The target was a cupin type-2 domain-containing protein from Bacillales.

Target sequence: MEKKSVTTAKEYNQERFSKRIVFNEGGSTVFVLNFLPGQKLPAHKHSGTEVYLLILDGNGTFTINGTETGVTKDDVVHCSGEEEMSFENTGSTPVSLYVMLNKVPDERFVQNI

Starting antibody Fv, numbered sequentially along each chain: VH: QVQLQESGPGLVAPSQSLSITCTVSGFSPTNYSDNWVRQPPGKGLEWLGMIESNGNINYNSALKSRLSISKDNSKSQVFLKMNSLHTDDTARYYCARSYRGVMKYWGQGTTVTVSS VL: DIVLTQSPASLSASVGETVTITCRASGNIHNLVAWYQQKQGKSPQLLVYYVKKLADGVPSRFSGSGSGTQYSLKINSLQPDDFGSYYCQHNGEISTFGGGTKLEIK

Here is the predicted structure of the unmutated complex.
């Protein structure tokens, strides 16, 4: 068992957004993306994976296959790896995103109980 | 370039509400916020809250239940309302515009006295 | 909310001296720190942001440093115009100010 804090992964860079890996295990990657106001994540895909994000701080705008969606703290976003996505910190305060890239496990583990 | 001016009531009775208007002029790019900051006589600065250019609002957690911030973009005005006033709310009240998270532009402030 | 503790609360120094003001945060503030100067009877003015970047028109004798929970403002070669109060500020979704430092020249 490994425990880490997202707080240590919140590192902001004046020049560009930052990415800090938290876990890279079992075919999944967990990282934090950090954006000062106006910073952007360029459009891209994550082919072969599923993308799950939690907005840890701030507010901003995702563009997914050309469609813009505003997000704020505590929003959870799912994006298929085949969808093109980008992000911009359109707010006035820093943004941090918790991101997990993974494959879906066996169906037995995806049921509510 | 950006200028802010506060306008408030001067004297208000305890238990009543305070309303202050900040009028903003001059050009500002996107990603700004307008902040309210107060300073009691002889004391330090206390941040009250802000409204971002996109409409998002954040409040000082200790004062959130008494505060309301709003704006009217057509008049370039930002409003602060504070309910249930105490004499401890006597202060100079500033509005300030943040750019990239820092308060670059400040008004001159307006003094509000809460007294019977 | 983050609490910022400034020290000292006040200090006196002579023209030409170097002084340092410190700001300790109750948790990691990720270099999201600004410093403001307030002269008596005036509004605060931005001096330094993102730890060490000087605002426009601020002379290079002002410098900031720090990381994590500890940050400092240093003033080299104090000038008569430097007296007043200084505040650190954390600029997240919730903003907070330190308690202030009053700098008296002499």
């Amino acid at each position: 068992m490994e425990k880490k804090s997202v707080t240590t992964a919140k590192e902001y860079n004046q020049e560009r957004f930052s990415k800090r890996i938290v876990f890279n295990e079992g075919g999944s990657t967990v990282f934090v993306l950090n954006f000062l106001p106006g910073q952007k994540l360029p459009a891209h895909k994550h082919s072969g994976t599923e993308v799950y994000l939690l907005i840890l701080d701030g507010n901003g705008t995702f563009t997914i296959n050309g469609t813009e969606t505003g997000v704020t703290k505590d929003d959870v976003v799912h994006c298929s790896g085949e969808e093109e996505m980008s992000f911009e910190n359109t707010g006035s305060t820093p943004v941090s995103l918790y991101v997990m890239l993974n494959k879906v496990p066996d169906e037995r583990f995806v049921q509510n109980i | 370039q950006v200028q802010l001016q506060e306008s408030g009531p001067g004297l208000v009775a305890p238990s009543q509400s305070l309303s202050i208007t900040c009028t903003v002029s001059g050009f500002s790019p996107t990603n700004y916020s307008d902040n309210w900051v107060r300073q009691p006589p002889g004391k330090g600065l206390e941040w009250l809250g802000m409204i971002e250019s996109n409409g998002n609002i954040n409040y000082n957690s200790a004062l959130k239940s008494r505060l309301s911030i709003s704006k009217d973009n057509s008049k370039s005005q930002v409003f602060l309302k504070m309910n249930s006033l105490h004499t401890d709310d006597t202060a100079r009240y500033y509005c300030a515009r943040s750019y990239r998270g820092v308060m670059k532009y400040w008004g001159q402030g307006t003094t509000v006295t809460v007294s019977s | 909310d983050i609490v910022l503790t400034q020290s000292p609360a006040s200090l006196s120094a002579s023209v030409g001296e170097t002084v340092t003001i410190t700001c300790r945060a109750s948790g990691n503030i990720h270099n999201l720190v600004a410093w403001y100067q307030q002269k008596q009877g005036k509004s605060p003015q931005l001096l330094v942001y993102y730890v060490k970047k000087l605002a426009d028109g601020v002379p290079s004798r002002f410098s900031g440093s720090g990381s994590g929970t500890q940050y400092s403002l240093k003033i080299n070669s104090l000038q008569p115009d430097d007296f007043g109060s200084y505040y650190c500020q954390h600029n997240g979704e919730i903003s907070t100010f330190g308690g202030g430092t009053k700098l008296e020249i002499k």

All structures and binding outcomes described here were predicted by computation, and none was measured.

The first mutant was heavy N31R+N56R. Heavy N31, in CDR-H1, had rested against target P37 and hydrogen-bonded to the backbone of target N89, T90 and G91, while heavy N56, in CDR-H2, had grazed target N59. The mutant came out behind in the prediction, leaving the starting design as the template, the best design so far. It could not be placed reliably on the target. Arginine may have been too long to reproduce the backbone bonds of a compact asparagine.

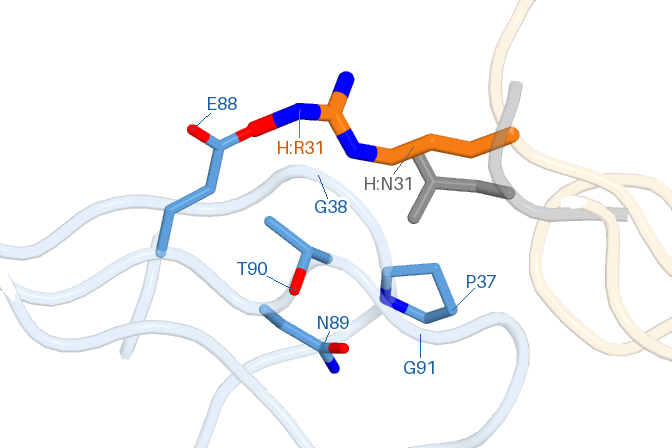
Heavy N31R beside target P37 and N89 to G91, with the old side chain gray, the new one orange and target residues blue. Each close-up shows one of several predicted models, with close polar atoms joined by dashes; the discussion ignores those that don't recur across predictions.

Heavy N31T+S33L was then combined with light Y50S+N91W. Besides the backbone bonds of heavy N31, this involved faint contacts from heavy S33 to target S92 and light N91 to target P94, and the packing of light Y50 against target Q14 and L36. The combination was expected to reduce affinity. Its binding mode was uncertain, but losing both an amide and an aromatic surface was a plausible cost.

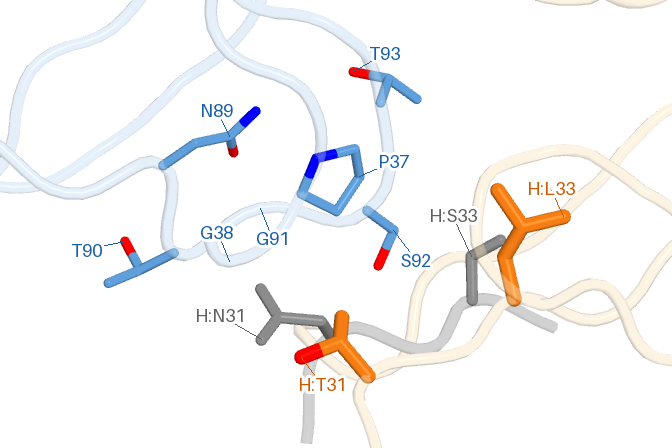
Heavy N31T+S33L with target P37 and N89 to T93.

Heavy E52Y with light H30L altered CDR-H2 and CDR-L1. Heavy E52 had hydrogen-bonded to target N59 and the S92 backbone; light H30 had lain against target T7, K10 and Y12, bonding to the K10 backbone. This mutant fell far behind in the prediction, without a dependable pose. Leucine cannot form a side-chain hydrogen bond, and tyrosine differs from glutamate in reach and shape, so either could have been responsible.

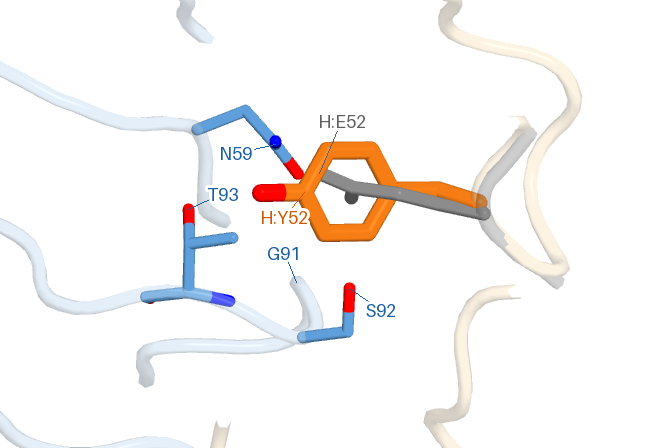
Heavy E52Y, overlaid on the template's pose, near target N59 and S92.

In heavy P29G+R100K, the proline had made no lasting contact, and the CDR-H3 arginine had only brushed target P37 and S92. The mutant came out ahead in the prediction and became the template. Neither new residue touched the target steadily, so their contacts did not explain the gain. Glycine may have allowed CDR-H1 to settle more easily.

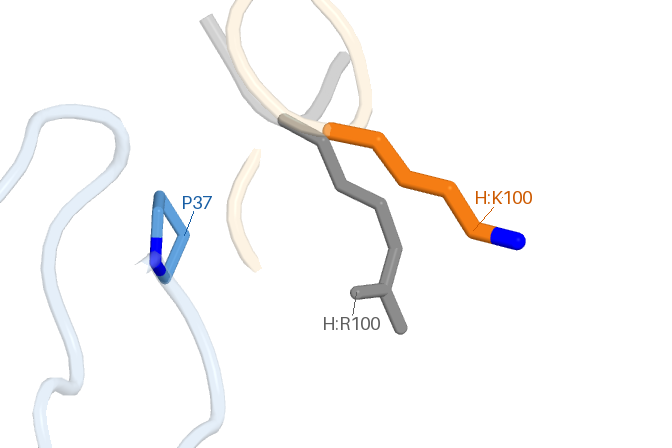
Heavy R100K near target P37.

Heavy N31R+S33T changed the asparagine that bonded to the target's N89 to G91 backbone and the serine bordering target S92. A large reduction in affinity was expected, and no trustworthy complex emerged. Since serine to threonine is a modest change, the lost asparagine was the likelier cause, although an added methyl group might also have crowded the site.

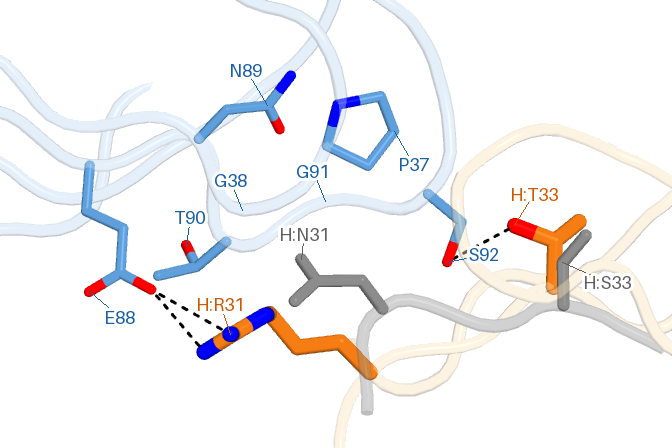
Heavy N31R+S33T with target P37 and E88 to S92.

Heavy N31K+S33D+E52Q+N56R changed those same CDR-H1 residues, along with heavy N56 at the edge of target N59 and heavy E52, which in this template bonded to target N59 and to both the side chain and backbone of S92. The prediction put it far behind and left its contacts unresolved. Disturbing the hydrogen bonds of both heavy-chain loops probably removed too much support.

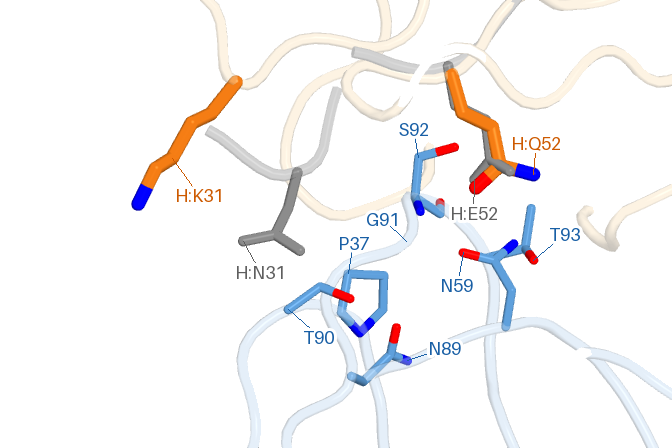
Heavy N31K+E52Q, overlaid on the template's pose, with target P37, N59 and N89 to T93.

In heavy G29P+S33D+E52Q+K100E, the glycine and lysine had lacked steady contacts, the serine had skimmed target S92, and the glutamate had bonded to target N59 and S92. This mutant also came out far behind, with no reliable predicted placement. Keeping heavy N31 was therefore not enough. Glutamine trades an accepting oxygen for a donor group, which may have spoiled the glutamate's bonds, but the restored proline and new acidic residues were also suspects.

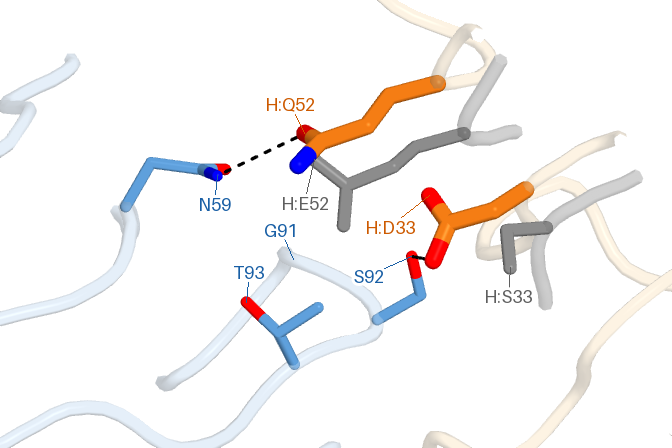
Heavy E52Q+S33D near target N59 and G91 to T93.

Heavy S33Y was paired with light H30T. The serine had made marginal contact with target S92, whereas the histidine had engaged target T7, K10 and Y12. The pair was expected to reduce affinity greatly, and the model did not settle on a pose. Threonine was perhaps too short to reach the target K10 backbone, and tyrosine too large for the serine's place.

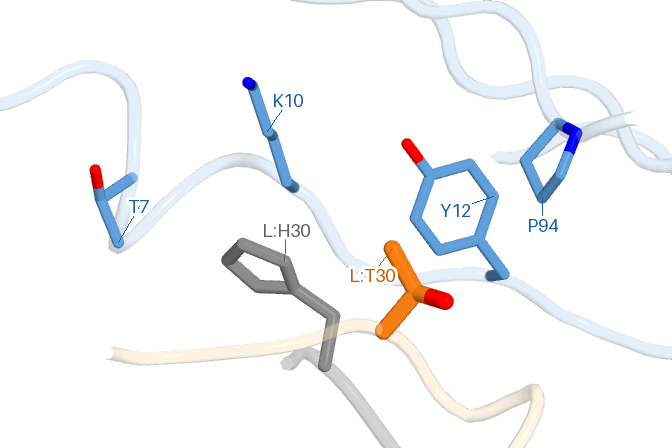
Light H30T, overlaid on the template's pose, with target T7, K10 and Y12.

Light G92A+E93I lay in CDR-L3. The glycine had grazed target T93; the glutamate had touched target G58 and bonded to its backbone, close to the like charge of target D57. The mutant finished far behind in the prediction, its contacts undetermined. Any relief from charge repulsion may have been outweighed by the loss of the backbone bond, although the alanine's effect could not be separated.

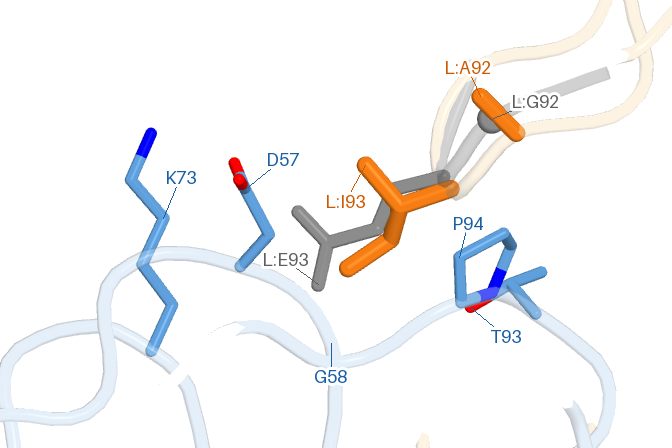
Light G92A+E93I with target D57, G58 and T93.

Heavy N31K+S33D+E52Q was next joined to light V33P. The heavy residues had together contacted target P37, N59 and N89 to S92, while the valine had no steady partner on the target. Predicted affinity dropped sharply, and no credible pose was found. The same heavy mutations had already fared badly without the proline, which pointed again to disrupted hydrogen bonding.

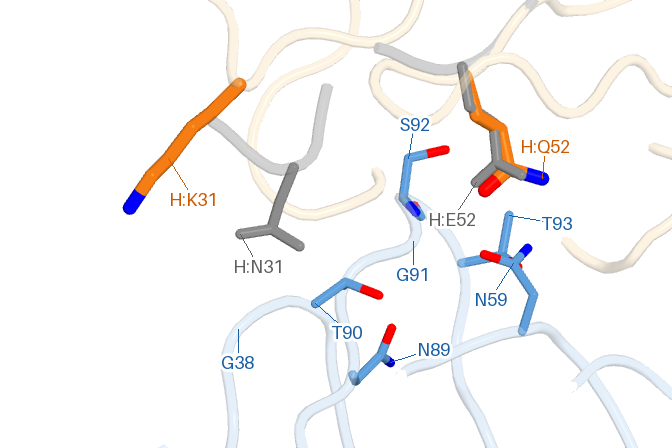
Heavy N31K+E52Q, overlaid on the template's pose, beside target N59 and N89 to T93.

Another mutant combined heavy N54Q+N56F with light L32M+Y50T. Heavy N54 had hydrogen-bonded to target N59, which heavy N56 brushed. Light L32 had nestled against target Y12 and P94, and light Y50 against target Q14. The mutant came out far behind in the prediction and could not be positioned with confidence. A longer amide might have misplaced the hydrogen bond, while flexible methionine and small threonine might have packed less well.

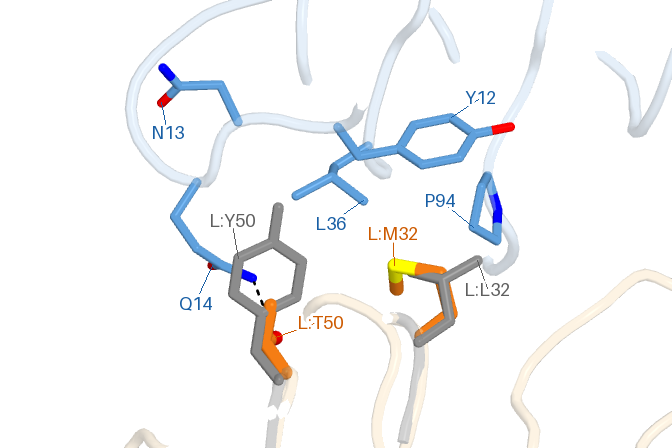
Light L32M+Y50T with target Y12, Q14, L36 and P94.

Heavy S33A with light N91L replaced polar residues that had only skimmed target S92 and P94, respectively. The pair was expected to enhance affinity and was carried into the template. The new side chains touched the same partners just as lightly, so added contact did not account for the result. Possibly it cost less to shield nonpolar groups from water than a hydroxyl and an amide that made no hydrogen bonds to the target.

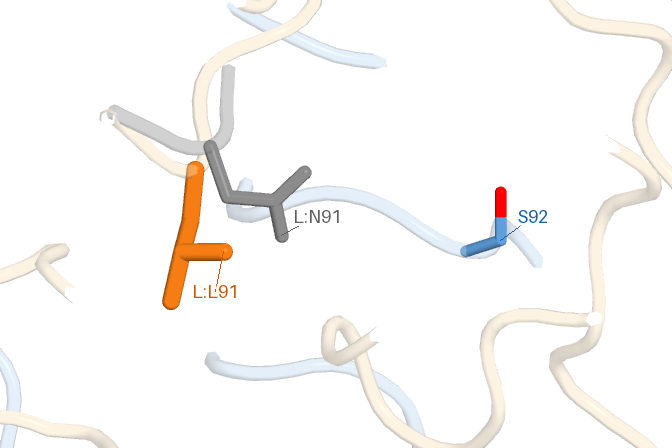
Light N91L, shown with target S92.

Heavy N56I+I57T was tried with light I29L+G92Q. Heavy N56 had lightly touched target N59, and light G92 target T93; neither isoleucine had made lasting contact. The mutant came out ahead in the prediction, and all four mutations were retained. Heavy I56 now packed against target N59, and light Q92 brushed target D57, T93 and P94. Heavy E52 lost its packing against target S92 but kept its hydrogen bonds. The branched isoleucine may have helped by covering target N59, though no mutant tested it alone.

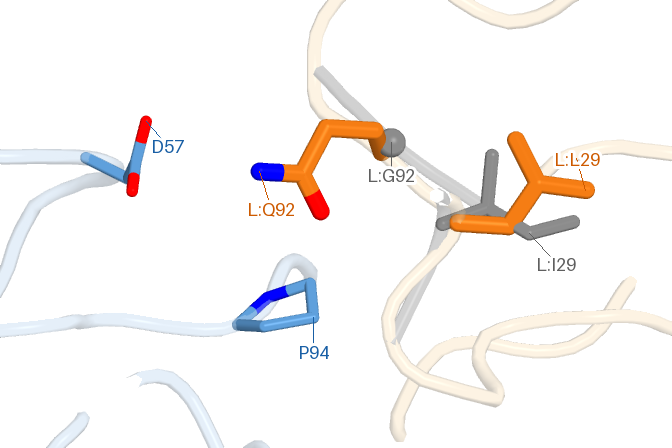
Light G92Q+I29L with target D57 and P94.

In heavy G101Y with light L32N, the CDR-H3 glycine had grazed target P37 and S92, and the leucine had lain against target Y12 and P94. These mutations were expected to reduce affinity. The tyrosine packed against target L36 and P37, and heavy E52 regained its packing with target S92. However, the asparagine only skimmed target Y12, L36 and P94, and light E93 lost the packing it had made with target T93. A polar amide probably suited the target's aromatic and proline rings too poorly for the new contacts to compensate.

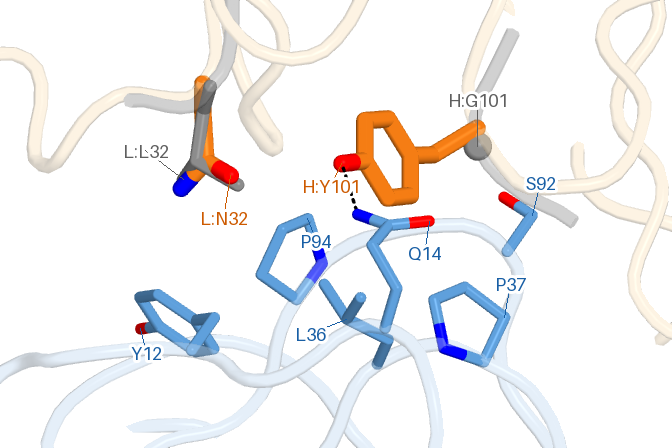
Heavy G101Y and light L32N with target Y12, L36, P37 and P94.

Heavy N31R+A33D+K100R was combined with light Q92G. Heavy N31 had still bonded to the target's N89 to G91 backbone. The other contacts had been faint: heavy A33 with target S92, heavy K100 with target P37, and light Q92 with target D57, T93 and P94. The prediction placed the mutant far behind, with no dependable binding mode. Loss of the asparagine was again a likely cause, though three previously adopted residues were lost with it.

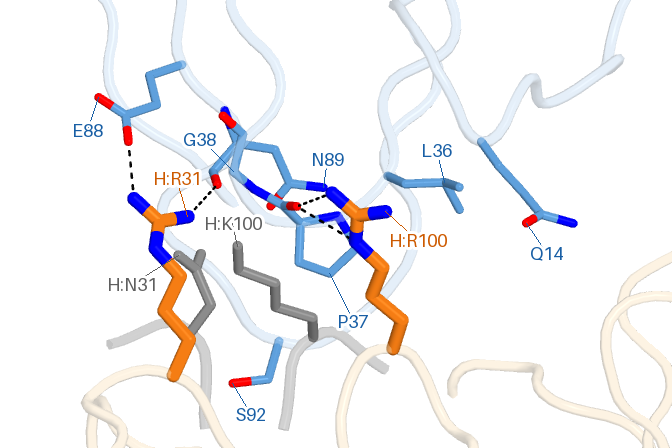
Heavy N31R+K100R with target L36, P37, N89 and S92.

The best design overall carried heavy P29G+S33A+N56I+I57T+R100K and light I29L+N91L+G92Q. It came out far ahead of the starting design in the prediction, with a confidently modelled interface.

Final sequence: VH: QVQLQESGPGLVAPSQSLSITCTVSGFSGTNYADNWVRQPPGKGLEWLGMIESNGITNYNSALKSRLSISKDNSKSQVFLKMNSLHTDDTARYYCARSYKGVMKYWGQGTTVTVSS VL: DIVLTQSPASLSASVGETVTITCRASGNLHNLVAWYQQKQGKSPQLLVYYVKKLADGVPSRFSGSGSGTQYSLKINSLQPDDFGSYYCQHLQEISTFGGGTKLEIK

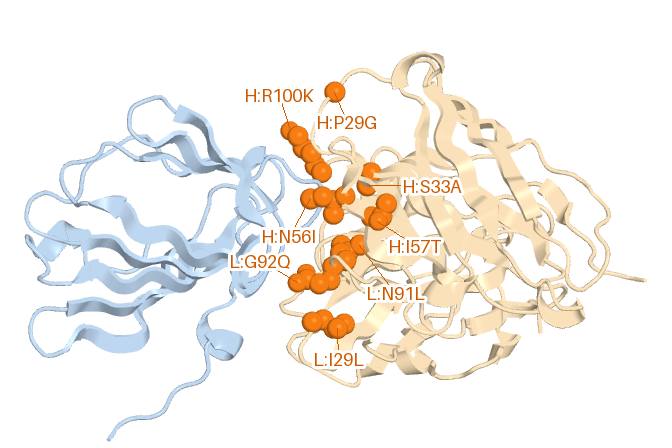
The whole final complex, with the target pale blue, the binder pale orange and side chains that differ from the start as orange spheres.

Against this target, the predictions favored polar side chains that bonded to exposed loop backbone: heavy N31 to target N89 through G91, heavy E52 to target S92, light H30 to target K10, and light E93 to target G58. Heavy E52 and N54 also bonded to target N59. Packing came from hydrophobic light L32 against target Y12 and P94, aromatic light Y50 against target Q14 and L36, and two residues never varied, heavy M50 against target T93 and light N28 against target T7.

The predicted gains came from changes around this core, always in combination: small, nonpolar alanine at heavy 33, aliphatic side chains at heavy 56 and light 91, glutamine at light 92, and other loop substitutions with little or no target contact. The predictions argued against long, basic residues at heavy 31, bulky or acidic ones at heavy 33, a polar one at light 32, and even conservative replacement of the hydrogen-bonding side chains. No mutation was tested alone, but every mutant that altered a core contact residue came out behind, and every one that spared them all came out ahead.